# A helical minibinder against a bacterial DUF4440 protein

A lone phenylalanine sits in a loop just beyond an alanine-rich helix of our target, a bacterial DUF4440 domain-containing protein. Against this surface we place an 82-residue minibinder and compare a series of variants. Plausible as they may look, all the structures and binding effects here are computed, not measured.

Target sequence: MLSSGSMEDRLLIRELVDSYNDAVMRFDGDAWSSNWAEDAVWNLPGAGEIAGREAILTVWQGAMSAFSFVGFFASAGPIVVNGESATGTWYQQEFLHGKDGGKRAVTGRYQDAYTKTDGRWYFQRRDYEVLHAEVTEPA

Starting binder: MTFKEQVRSLLDEGYAIVDNTDFPKGEQSYNKKMIRAVVLAKFKKILREAKKEGDKKLLKEIIAIYEEVDKKVLEKLEKKMQ

Predicted complex (target, then binder):
């Protein structure tokens, strides 16, 4: 499937994802959470669906507290825009250093839904799947 | 359900998440922190609604119940990861 819809909206959505990833790498929860709609849903393996921006930030902060370093990169699959709604696929490459000395390299995939409000795009929903993980145990 | 009952019910929800989560050896610390944060996020929603009642005694009580729930969830997590 190819990307479709307004080129401007597709660019803005890519910038949304870039902003999200940048905030992760800076451990900046306020910037990170601002990318989510107030009533958004984050669906994670194990944890399930986390509903609402405040709850999403709480869970993210808990998860991030395990790490001293996070490399967080994404490559876009198709982005499909229909008016003020859109969907997208993103492949994540994550490099994670645990505070306990363990290390993880994860290839994951997000299936996204986006919503545009007042000219700005937000994550309405992100569904995450781990495709592959390589783990080095703590020393 | 009363606010106290809602907070107590988080124990069953937390236990269900622990039971349904696979704990690969290299991901145990991450999964432990994430699951406790999910229970915390659910508690924060209850606390936010309870604050609308204006009853400071109630807030202290449900915080204490949450702390006991969190402790028990952590205990179950640690047993499962052995």
């Amino acid at each position: 499937m190819l990307s479709s819809g307004s080129m401007e909206d597709r660019l803005l959505i890519r910038e949304l994802v870039d902003s999200y990833n940048d905030a992760v790498m800076r451990f900046d929860g306020d910037a990170w959470s601002s990318n989510w709609a107030e009533d958004a849903v984050w669906n994670l393996p194990g944890a399930g669906e986390i509903a609402g921006r405040e709850a999403i930030l709480t869970v993210w902060q808990g998860a991030m507290s395990a790490f001293s370093f996070v490399g967080f990169f994404a490559s876009a699959g198709p982005i499909v825009v229909n008016g003020e709604s859109a969907t997208g696929t993103w492949y994540q490459q994550e490099f994670l250093h645990g505070k306990d000395g363990g290390k993880r390299a994860v290839t994951g995939r997000y299936q996204d839904a986006y919503t545009k409000t007042d000219g700005r795009w937000y994550f309405q929903r992100r569904d995450y799947e781990v495709l592959h993980a390589e783990v080095t145990e703590p020393a | 359900m009363t606010f106290k009952e809602q907070v107590r019910s988080l124990l069953d929800e937390g236990y269900a998440i622990v039971d349904n989560t696979d704990f690969p050896k290299g991901e145990q610390s991450y999964n432990k922190k994430m699951i406790r944060a999910v229970v915390l996020a659910k508690f924060k929603k209850i606390l936010r609604e309870a604050k609308k009642e204006g009853d400071k005694k109630l807030l202290k009580e449900i915080i204490a119940i949450y702390e006991e729930v969190d402790k028990k969830v952590l205990e179950k997590l640690e047993k499962k990861m052995q």

The binder's second helix lies along the target's helix. At one end, binder Y30 meets that phenylalanine, F67; at the other, binder R48 forms a salt bridge with target E54. Each variant is made from the best design so far, which we call the reference, and is compared with it.

## Along the second helix

We begin with S29L, near the start of the binder's second helix, where the serine only grazes target A66 and D100. Computed binding goes up, and this variant becomes the reference. The leucine rests against target A66, K99 and D100, while binder M34 gains target A63 and binder K33 loses S65. The larger nonpolar side chain probably covers surface that serine leaves open.

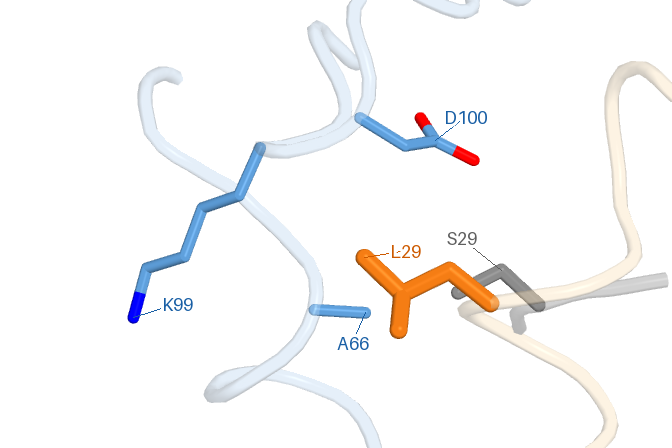
S29L beside target A66, K99 and D100, with the old side chain in gray, the new one in orange and target residues in blue. Dashes in these pictures mark polar contacts in a single prediction; the description keeps to bonds found in a majority of the models.

Now take K33Q with A41Y. The binder's lysine touches target A66, and its alanine faces target A55 and T58. Predicted binding is much weaker. The glutamine hydrogen-bonds to target S65 and the tyrosine adds target I50 and V59, but binder V38 loses V59. The ring may crowd its neighbor, or the lysine may be missed.

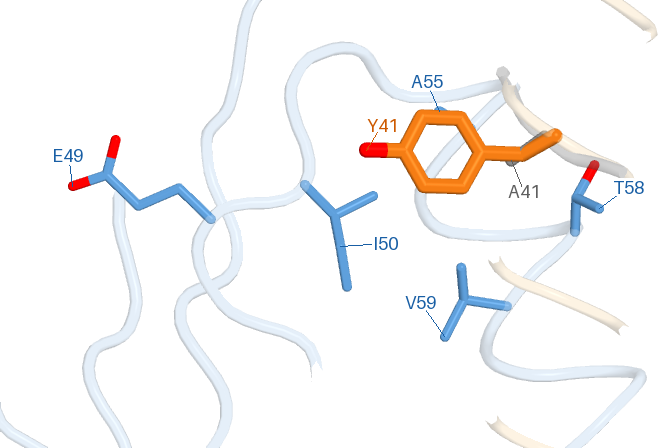
A41Y among target I50, A55, T58 and V59.

What about A41M alone, replacing the same alanine opposite target A55 and T58? Computed binding is essentially unchanged, so we keep alanine. Methionine reaches target I50 and V59 as well. There seems to be room for a flexible side chain, but little reward for filling it.

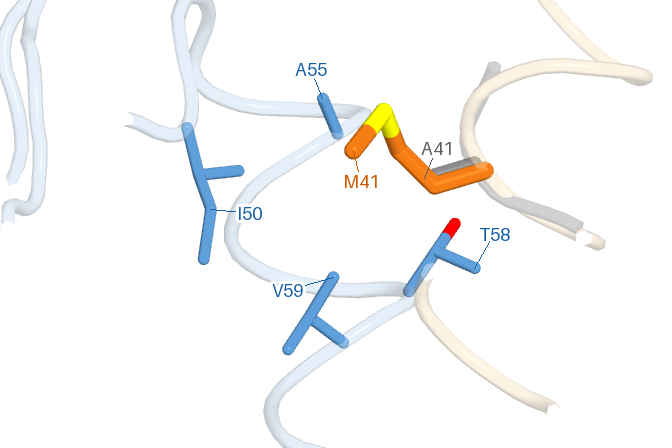
A41M facing target I50, A55, T58 and V59.

L40G with A41N changes that alanine along with the adjacent leucine, which leans on target T58. The modelled interface deteriorates sharply. Asparagine retains the alanine's partners, but glycine makes no lasting contact, and the losses elsewhere include binder K44's hydrogen bond to T58. Both new residues are poor helix formers, which may unsettle this stretch.

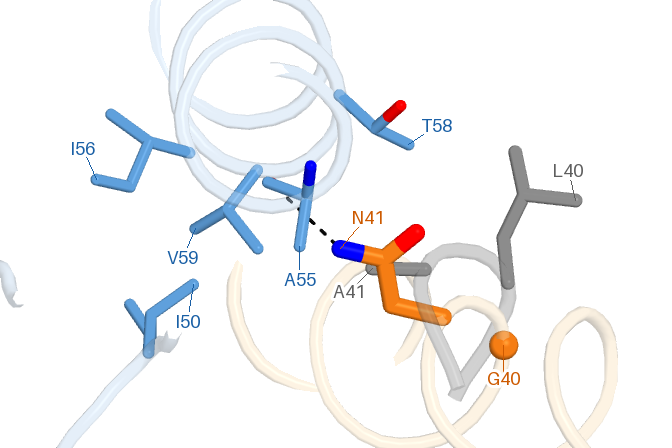
L40G and A41N near target A55, T58 and V59.

In Y30S with L40T, we replace the tyrosine lying against target A63 and F67, and the leucine on T58. This variant is less likely to bind, by the model. Serine keeps only F67, threonine has no stable partner, and binder K44 lets go of T58. Reduced packing at either position could be responsible.

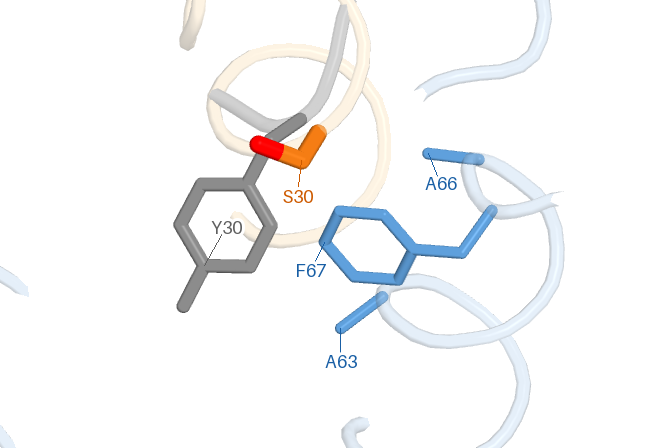
Y30S opposite target A63, A66 and F67.

Next come I17V and K33V. The isoleucine, in the binder's first helix, brushes target G46, and the lysine touches target A66. Computed binding goes down steeply. Binder V17 has no persistent contact, and V33 meets target G62 instead of A66. Valine's short reach and modest helix preference may both contribute.

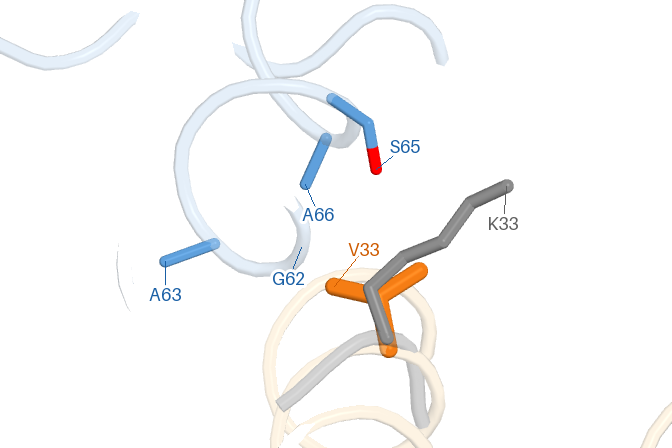
K33V alongside target G62, A63, S65 and A66.

## Around the phenylalanine and the neighboring loops

Y30E with K60E replaces the ring on target A63 and F67, plus a third-helix lysine with no regular target partner. Predicted binding is far weaker. The glutamate at position 30 keeps F67 and forms a salt bridge with target R104, but loses A63. An ion pair may be a poor trade for aromatic packing, though the charge reversal at position 60 could also matter.

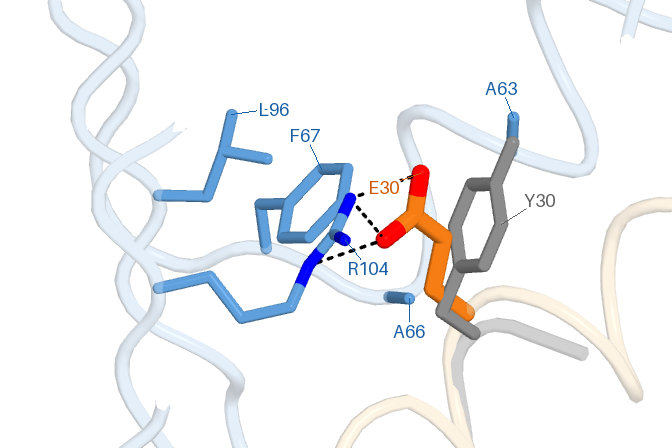
Y30E with target A63, F67 and R104.

Consider K25V with K45F. Binder K25, in the loop before the second helix, lies against target E137, while binder K45 hydrogen-bonds to the backbone of target A51. The pair is computed to be unfavorable. Valine still touches E137, but the new phenylalanine finds no lasting partner, and binder M34 loses target A63. The missing hydrogen bond, which a phenyl ring cannot supply, is a plausible cause.

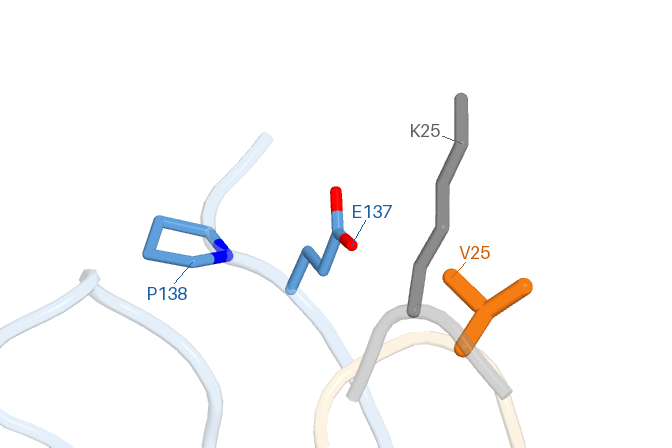
K25V next to target E137 and P138.

K25H with L29I changes the same lysine on target E137 and the leucine on target A66, K99 and D100. By the model, this variant is much less likely to bind. The binder shifts position: histidine hydrogen-bonds to target H132, and isoleucine merely skims target R104, V130 and A133. Isoleucine, branched close to the backbone, may fit leucine's place poorly, but either edit could drive the move.

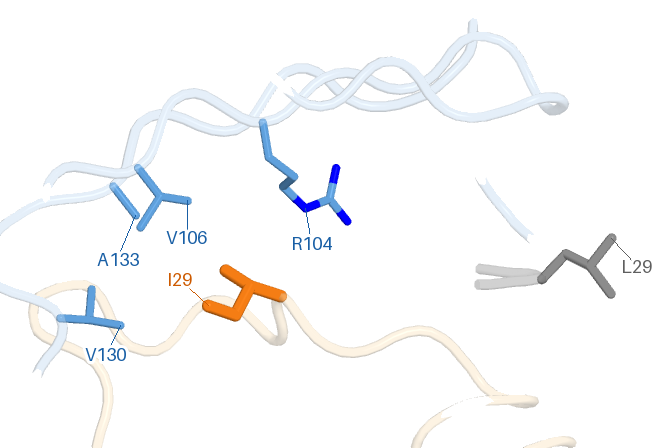
L29I near target R104, V130 and A133, with the old binder laid onto the new pose.

Now we pair K33L with M34I. The lysine touches target A66, and the methionine spans target A47, V59 and A63. The modelled interface deteriorates greatly. Leucine keeps A66, but isoleucine holds only A63, and binder L29 and Y30 both lose some packing. The altered shapes apparently disturb this whole end of the helix.

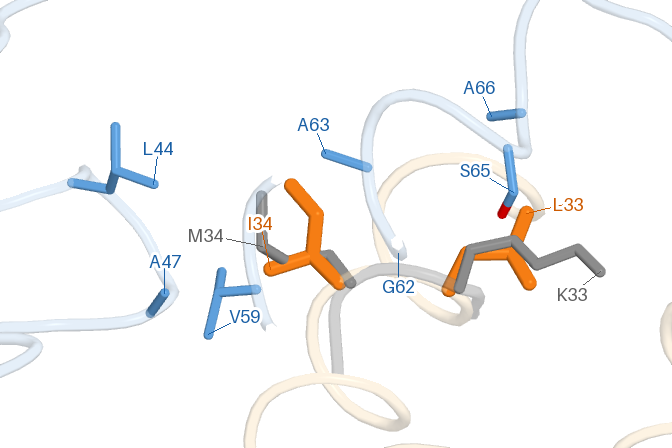
K33L and M34I facing target A47, V59, A63 and A66.

L29K is a single edit to the leucine lying on target A66, K99 and D100. Computed binding drops a long way. Lysine retains only D100, and binder M34 slips off target A63. Despite the acidic neighbor, this spot seems to favor nonpolar packing over positive charge.

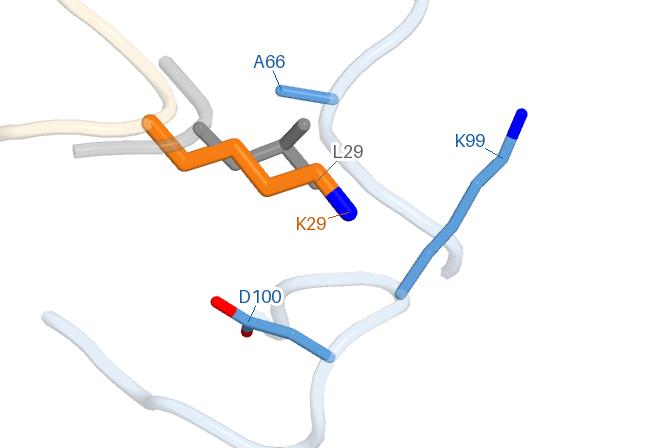
L29K beside target A66, K99 and D100.

With K25E and Y30V, we revisit the lysine on target E137 and the tyrosine on target A63 and F67. The combination is computed to be strongly unfavorable. Glutamate stays against E137, putting like charges together, while valine keeps F67 and trades A63 for A66. Repulsion, loss of the ring, or both could explain the result.

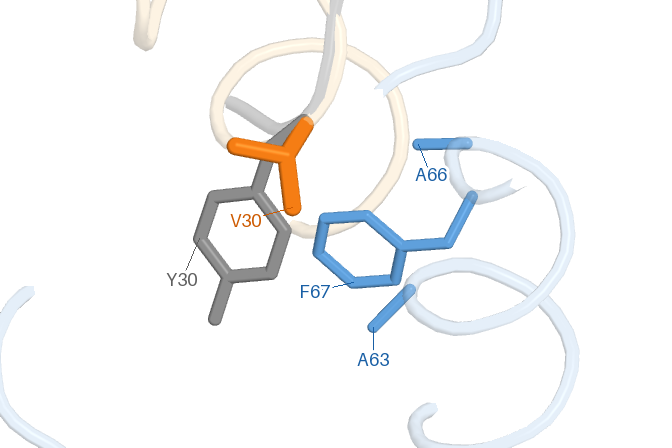
Y30V opposite target A63, A66 and F67.

## The first helix and the middle of the interface

V18T alters a valine in the binder's first helix that has no sustained contact with the target. Predicted binding is much weaker. Threonine has no target partner either; elsewhere, binder K33 gains target S65 and binder K44 loses its packing against T58. These small changes hardly explain the outcome. Perhaps the added hydroxyl disturbs the binder's own fold.

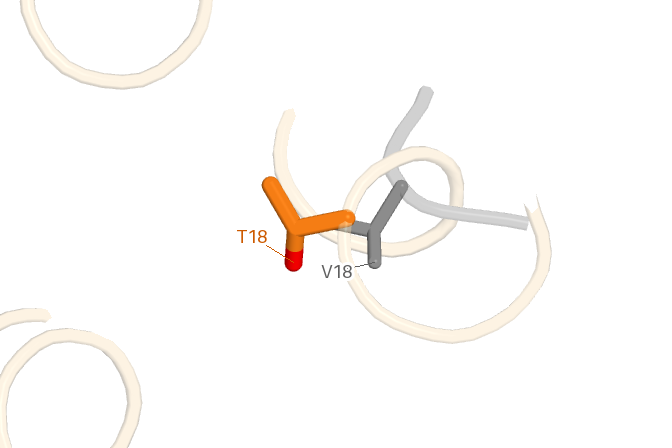
V18T, with the old binder laid onto the new pose and no target residue close enough to draw.

M34L with R48K replaces the methionine across target A47, V59 and A63, and the arginine paired with target E54. The modelled interface improves, and both edits enter the reference. Lysine preserves the salt bridge, while leucine keeps A47 but gives up V59 and A63. The contacts do not explain the gain. Leucine's lower flexibility might help, but we cannot credit either edit alone.

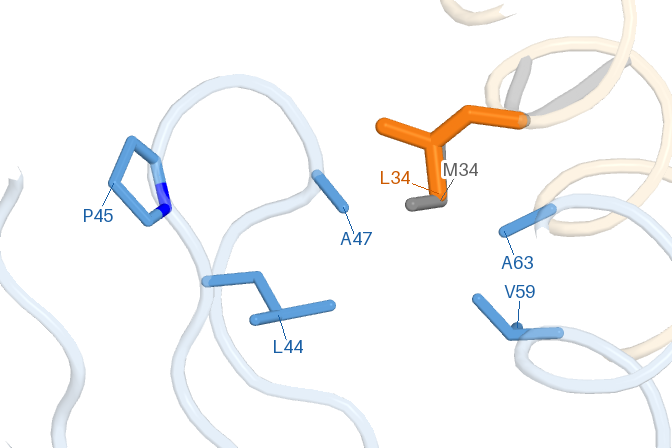
M34L among target L44, A47, V59 and A63.

I17L with L77I changes the isoleucine that brushes target G46 and another, in the binder's third helix, with no regular target contact. Predicted binding is stronger, so we carry both forward. Binder L17 lightly touches target G46 and A47, I77 remains without a partner, and binder Y30 gains target A66. A subtle repacking of the binder's helices is one possible reason.

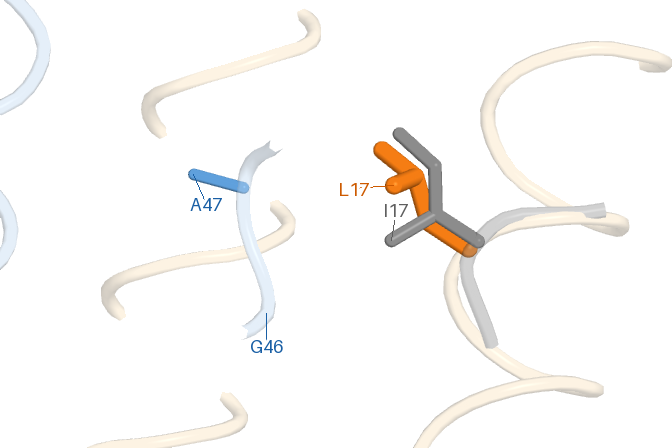
I17L near target G46 and A47.

V38L enlarges a second-helix valine that sits against target A47 and V59. Computed binding holds about level, and the reference keeps valine. Leucine adds target I50, but binder L34 loses A47, so gain and loss may cancel.

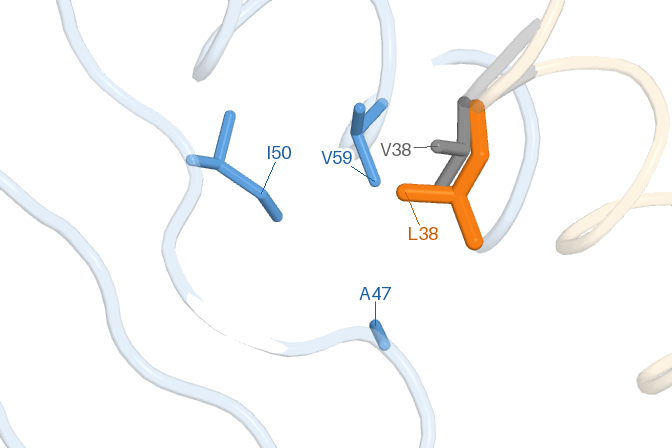
V38L facing target A47, I50 and V59.

## The interface as a whole

The best design in the series carries I17L, S29L, M34L, R48K and L77I. Its predicted binding is far stronger than that of the start, and its interface is modelled with confidence.

Final binder: MTFKEQVRSLLDEGYALVDNTDFPKGEQLYNKKLIRAVVLAKFKKILKEAKKEGDKKLLKEIIAIYEEVDKKVLEKIEKKMQ

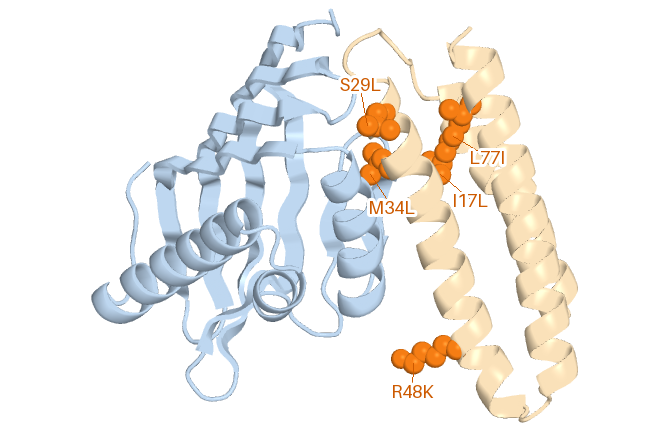
The final complex, with the target in pale blue, the binder in pale orange and side chains that differ from the start as orange spheres.

So what does this target want? The predictions favor a helix with a nonpolar face and charged residues at its margins. The clearest preference is leucine at binder position 29, against target A66, K99 and D100. Nearby, they favor tyrosine at 30 against target F67 and lysine at 33 against A66, although these are only ever replaced alongside another edit.

In the middle, binder L34, A37, V38, L40 and A41 cover the target surface around A47, A55, T58 and V59. Extra bulk at binder position 38 or 41 brings no predicted gain. At the margins, binder K44 hydrogen-bonds to target T58 and K45 to the backbone of A51, while binder K48 and E27 form salt bridges with target E54 and R104, respectively.

The predictions argue against lysine at binder position 29 and threonine at 18. Less certainly, they disfavor losing the ring at 30, the leucine at 40 or the hydrogen-bond donor at 45. Overall, they favor side chains that fit without displacing their neighbors, supported by nonpolar residues such as V18 away from the interface.